Biochemist: Which surface of the target, a DinB-like domain-containing protein from Paenibacillus, does this 89-residue minibinder cover?

Target: MNEKSQLLEEFKEWIRFVSEIREMDWQIKIAEDKWSVHDIVSHILLWDKYFFEAAIHPILNNTPVTLTHIDFNQFNQGAVEYGKTKTKEELIEMTIQYRNMILQSIESLEDDKFTKEYADGKFTVISYLRDFIWHDQHHIRQIDELKRRAM

Starting binder: GVDEAVDDLQYALQQDNEVAIADDYGDLKEAVEDEGVDDELVDEILAVMEKVVALINAGDDDDDAKAELRRLRALAYRLAFRYLMAREN

The predicted pose of the binder on its target:
């Protein structure tokens, strides 16, 4: 399996994980004063939406990627607030939708676009996948600890 | 911690504040050592920051200095997504 296929499989794992934890109480917080499972899922969803719209979709359509300065605290607060308007089932459905759109778009990319630098080297499809897989694994570890404690 | 050092670096780079970059290098290096972070991206950015700080201290602004600063900006952007994206506030 080449590197692109391997990274796509690892990026896809979040879909499987979110489905696996459906039976958990998503209002449980990972620790005192930290996000709930619900907040984490919404947080990842909104970042998936942002990068699909700002980078992946433009790359697929040969239009310019425009990455702007992001206030991470403000973005994350907005993502958590957004999640409060959604049910668990809605978040799962949207997660599957956005992750599959990203996966399908990247799978269809010509090889030269996979490693091409955008935004002065700040973004490549390959580094995006590596960094967001790293981020997924961070939150998976947090939720797995809750899952073990609740059993 | 590391997330605060990364946040400070983002701000320094956004403001083109070369003096702050040198302080941020020291802070990031200390935070990484204190927390025992094992991350290849962190290793790479610390190496580039060391070069950038040396170039700044020497007053170098040639093409090599500009290239190292451009690389630092790219790595710092990635570092933000590893350490700031997950940060709760």
């Amino acid at each position: 399996m080449n590197e692109k296929s391997q990274l796509l499989e690892e990026f896809k794992e979040w879909i499987r994980f979110v489905s696996e934890i459906r039976e958990m109480d998503w209002q449980i917080k990972i620790a005192e004063d930290k996000w709930s499972v619900h907040d984490i899922v919404s947080h990842i969803l909104l970042w998936d939406k942002y990068f699909f719209e700002a980078a992946i979709h433009p790359i697929l359509n040969n239009t310019p990627v425009t990455l702007t300065h992001i206030d991470f605290n403000q973005f994350n607060q907005g993502a958590v607030e957004y999640g409060k308007t959604k049910t668990k089932e809605e978040l799962i459905e949207m997660t599957i939708q956005y992750r599959n759109m990203i996966l399908q778009s990247i799978e269809s990319l010509e090889d030269d676009k996979f490693t091409k630098e955008y935004a002065d080297g700040k973004f490549t499809v390959i580094s995006y996948l590596r960094d967001f897989i790293w981020h997924d694994q961070h939150h998976i570890r947090q939720i797995d600890e809750l899952k073990r404690r609740a059993m | 911690g590391v997330d605060e050092a990364v946040d400070d670096l983002q701000y320094a780079l956004q403001q083109d504040n070369e003096v702050a970059i040198a302080d941020d290098y020291g802070d990031l290096k200390e935070a990484v050592e204190d927390e025992g972070v094992d991350d290849e991206l962190v290793d790479e950015i610390l190496a580039v920051m060391e070069k950038v700080v040396a170039l700044i201290n020497a007053g170098d602004d040639d093409d090599d200095a500009k290239a190292e600063l451009r690389r630092l900006r790219a790595l710092a952007y990635r570092l933000a997504f590893r350490y700031l994206m997950a940060r709760e506030n």

Structural biologist: The binder's fourth helix and tail cover an aromatic patch, including the target's W47, F51, F72 and W134, alongside its charged K122 and D131. All structures and outcomes here are computed predictions, unverified by measurement.

Biochemist: Which way does the first trial, F81W+Y83F, shift affinity?

Structural biologist: Sharply downward, by prediction. On the fourth helix, W81 loses target I70 and F83 loses target W134, while the tail's M85 leaves target F72. The start remains the running best.

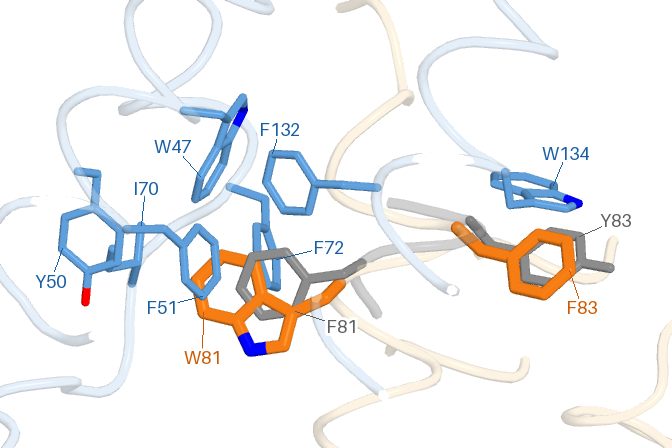
F81W+Y83F near target I70, F72 and W134, with old side chains gray, new ones orange and target residues blue. Each close-up shows one of several predicted models, with close polar atoms joined by dashes; some don't hold up in repeat predictions, and the text doesn't count them.

Biochemist: Does M85Q+A86R, in the tail, impair binding?

Structural biologist: No, predicted binding improves, making this the running best. Q85 keeps methionine's contacts. Where alanine only grazed the target, R86 rests against its W134 and hydrogen-bonds to its H138. That added reach may explain the gain, though neither mutation is tested alone.

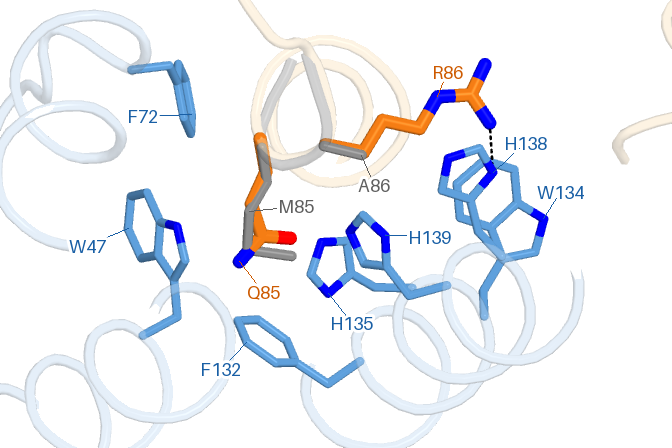
M85Q+A86R near target W47, W134 and H138.

Biochemist: Is Q14R+A74G+F81L+Q85M stronger, weaker or unchanged?

Structural biologist: Stronger in the model, and all four carry forward. On the first helix, R14 hydrogen-bonds to target H69, previously only brushed. The restored M85 adds a backbone hydrogen bond to target H43. G74 eases off target G121, and the smaller L81 keeps only target F51 and F72. Credit cannot be apportioned.

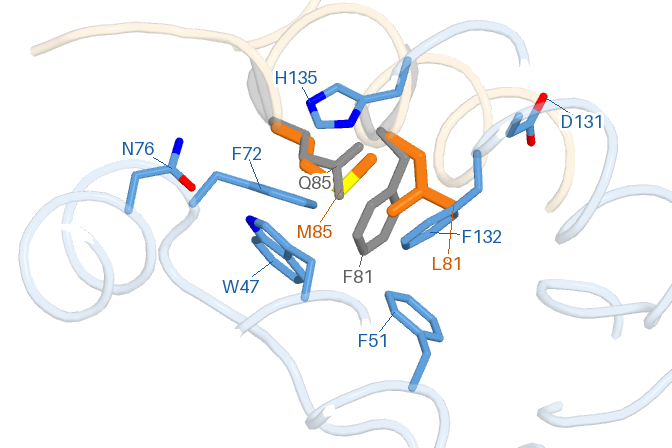
F81L+Q85M near target W47, F51 and F72.

Biochemist: Where does Y83M+R86Q send affinity?

Structural biologist: It likely drops steeply. No reliable pose emerges, so the new contacts are unknown. Both original side chains lay against target W134, perhaps suiting its ring with their flat groups.

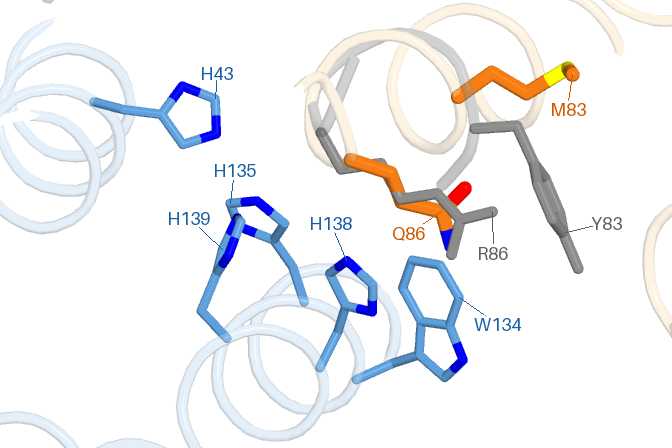
Y83M+R86Q near target W134 and H138.

Biochemist: Does R82H+Y83Q hurt binding?

Structural biologist: Yes, predicted binding is far worse, and the binder cannot be placed with confidence. R82 formed a salt bridge with target D131, which a shorter, mostly neutral histidine probably cannot replace. Y83's ring beside target W134 also disappears.

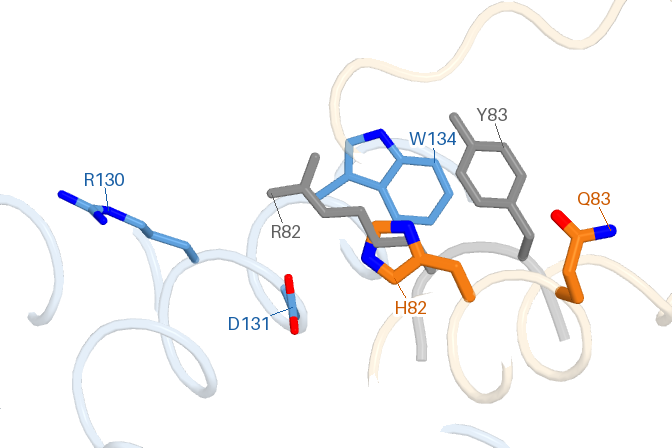
R82H+Y83Q near target D131 and W134.

Biochemist: How would you class Y77F+R87L?

Structural biologist: As a much weaker binder, by prediction. On the fourth helix, F77 adds target F51, L67 and F72 to tyrosine's contact with target K122, and L87 keeps the backbone hydrogen bond to target N76. However, binder R78 loses target S127 and its salt bridge to target D131, possibly outweighing those gains.

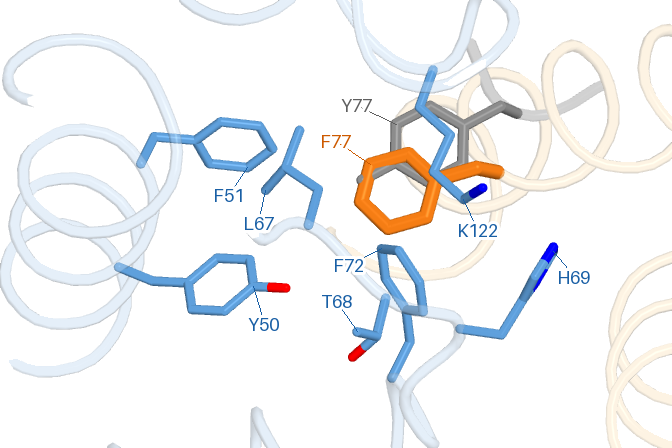
Y77F near target F51, L67, F72 and K122.

Biochemist: In which direction does Y77K+L84E move affinity?

Structural biologist: Likely far downward, with no dependable pose. Lysine would put a positive charge near target K122, and glutamate replaces a leucine touching target F72. Either mismatch could be responsible.

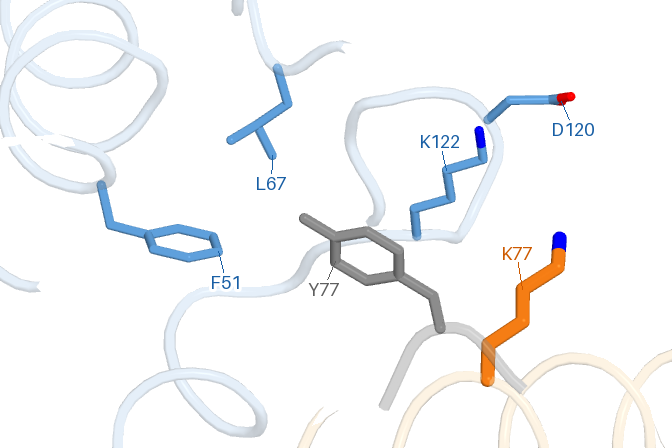
Y77K near target F51 and K122.

Biochemist: Is binding impaired by D39N+R73P+Y77W+E88D?

Structural biologist: Yes, severely in the model. W77 gains target F51 and F72, and D88 forms a salt bridge with target K34, but binder M85 loses target F72 and N76. Binder positions 39, in a loop, and 73 had only marginal contacts, now gone; proline may also distort the fourth helix.

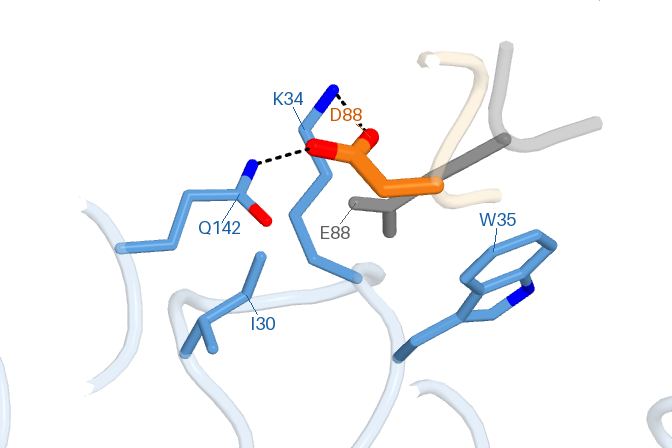
E88D near target K34, W35 and Q142.

Biochemist: Stronger, weaker or no change for R87I+E88W?

Structural biologist: Predicted weaker. I87 retains the backbone bond to target N76. W88 still lies against target K34 and W35, but its hydrogen bond moves from the target's W35 backbone to its D33 backbone. Binder M85 loses its bond to target H43, suggesting a less well-seated tail.

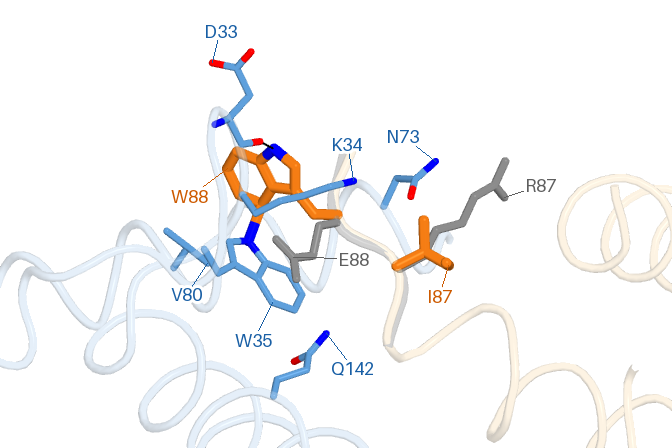
R87I+E88W near target D33, K34 and W35.

Biochemist: Which way does affinity go with Y77F+E88Q?

Structural biologist: Likely upward, giving a new running best. F77 keeps target K122 and gains the hydrophobic target residues F51 and I70. Q88, whose amide can donate hydrogen bonds, binds the target backbone at D33 as well as W35. Y77F also appeared in a losing pair, so its presence alone doesn't ensure a gain.

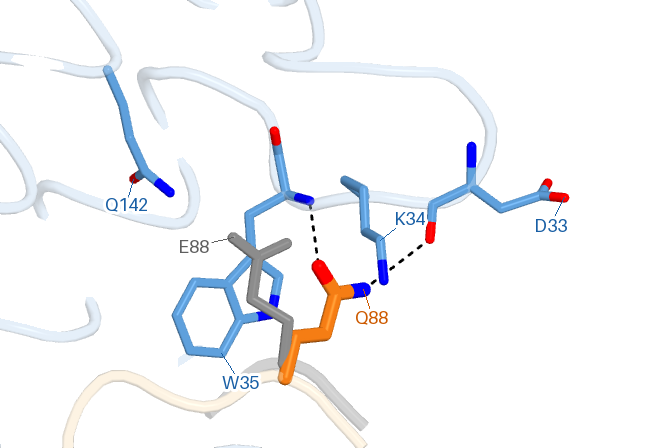
E88Q near target D33, K34 and W35.

Biochemist: Does R14K+R78K+A80V+Y83K compromise binding?

Structural biologist: Yes, a large loss is expected, with no trustworthy pose. The original residues touched target H69, D131, F72 and W134, respectively. Lysine preserves arginine's charge but not its hydrogen-bonding geometry, and valine might crowd the interface, but the cause is unresolved.

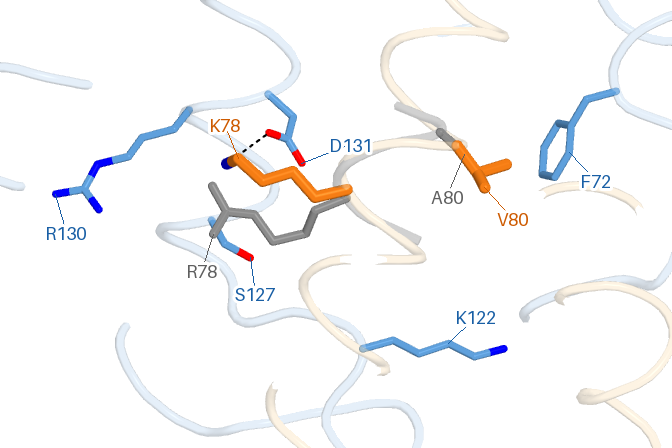
R78K+A80V near target F72, S127 and D131.

Biochemist: Which category fits R86S+Q88P?

Structural biologist: Weaker binder, as modelled. S86 trades target W134 and H138 for hydrogen bonds to target H135 and H139. P88 makes a backbone bond to target K34 but loses glutamine's bonds. The replacements apparently don't compensate.

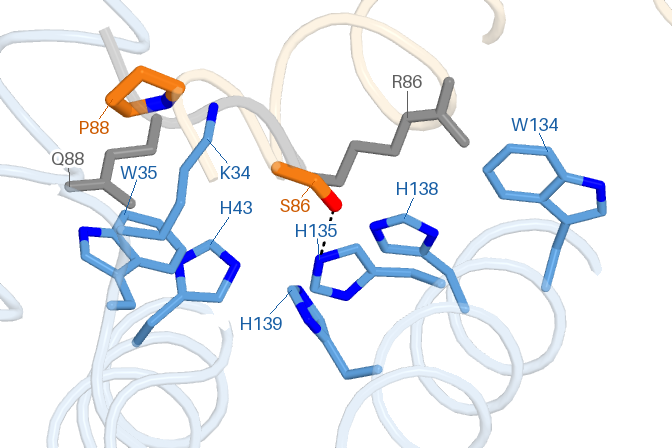
R86S+Q88P near target K34, W134, H135 and H139.

Biochemist: How does R78Y+R86H shift affinity?

Structural biologist: It likely falls a long way, and the pose is uncertain. Tyrosine cannot reproduce R78's salt bridge to target D131, and histidine may lack R86's reach toward target H138.

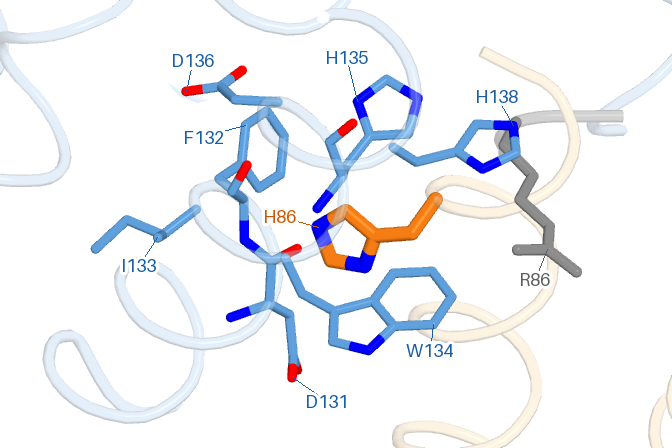
R86H, overlaid on the earlier design's pose, near target W134 and H138.

Biochemist: Does R14Q+R78M weaken binding?

Structural biologist: Yes, greatly, by prediction. Q14 still touches target H69 and hydrogen-bonds to it, but neutral M78 loses the salt bridge and only skims target D131. Binder Y83 also leaves target W134. The missing charge at 78 is a plausible cause, though not isolated.

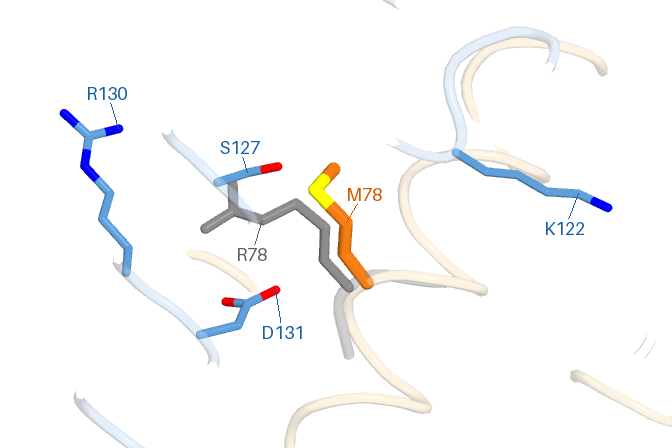
R78M near target S127 and D131.

Biochemist: Where would you sort R70L+G74A+F77L+Q88R?

Structural biologist: Among the much weaker predicted binders. On the fourth helix, L70 forfeits a salt bridge to target E117, and L77 exchanges target F51 and I70 for target F72. A74 sits closer to target G121, while R88 loses the bond to target W35's backbone. Packing around target D131 also thins.

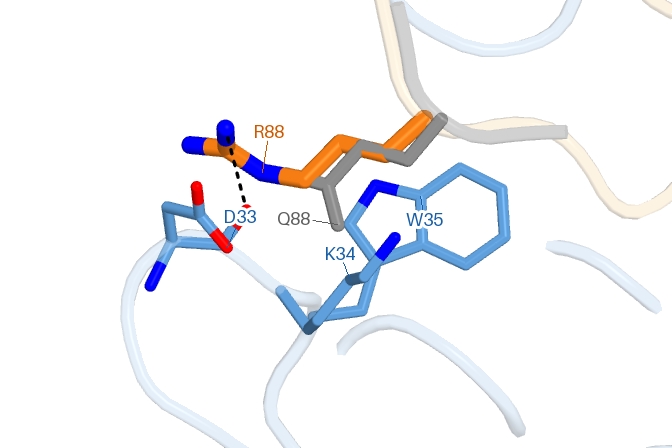
Q88R near target D33, K34 and W35.

Biochemist: Does affinity rise or fall with L41N+R70T+L84W+R86F?

Structural biologist: It likely falls sharply. T70 loses the bridge to target E117, F86 loses target H138, and W84 adds target N73 and N76. The binder shifts, and its F77 leaves target F51 and I70. Position 41, on the third helix, makes no lasting target contact, so any effect is probably indirect.

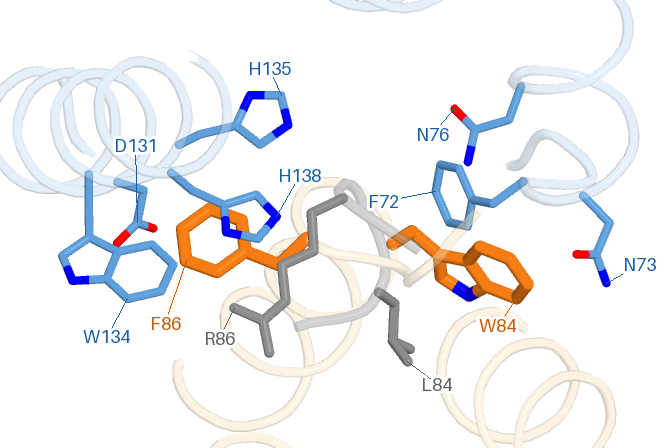
L84W+R86F near target F72, N73, W134 and H135.

Biochemist: Which design is best overall?

Structural biologist: The one carrying Q14R+A74G+Y77F+F81L+A86R+E88Q, predicted to bind far better than the start, with a confidently modelled interface.

Its sequence: GVDEAVDDLQYALRQDNEVAIADDYGDLKEAVEDEGVDDELVDEILAVMEKVVALINAGDDDDDAKAELRRLRGLAFRLALRYLMRRQN

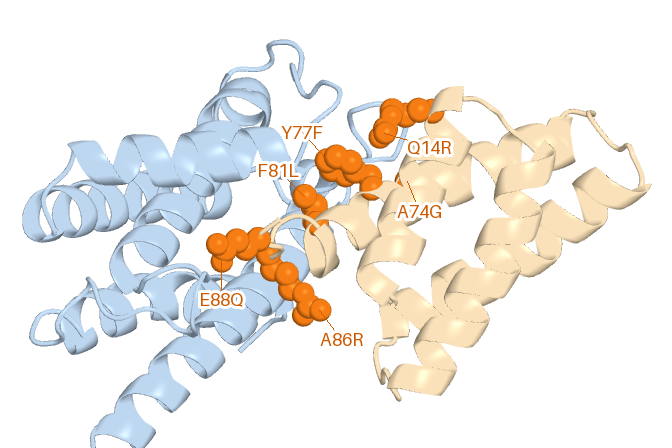
The final complex, with the target pale blue, the binder pale orange and side chains differing from the start as orange spheres.

Biochemist: What does this target want from a binder?

Structural biologist: The predictions favor hydrophobic side chains at binder positions 77, 80, 81, 84 and 85 against the target's F51, F72 and W47 patch. They favor arginines at binder 78 and 82 for target D131, and at 70 for target E117. Binder Y83 and R86 cover target W134, R14 meets target H69, and Q88's amide ties the tail to the target backbone.

They disfavor removing those arginines, replacing Y83, charging the hydrophobic face or putting proline in the helix. Every trial introducing tryptophan also fares worse, so extra bulk is no sure gain. Because mutations come in groups, each positional preference remains an inference.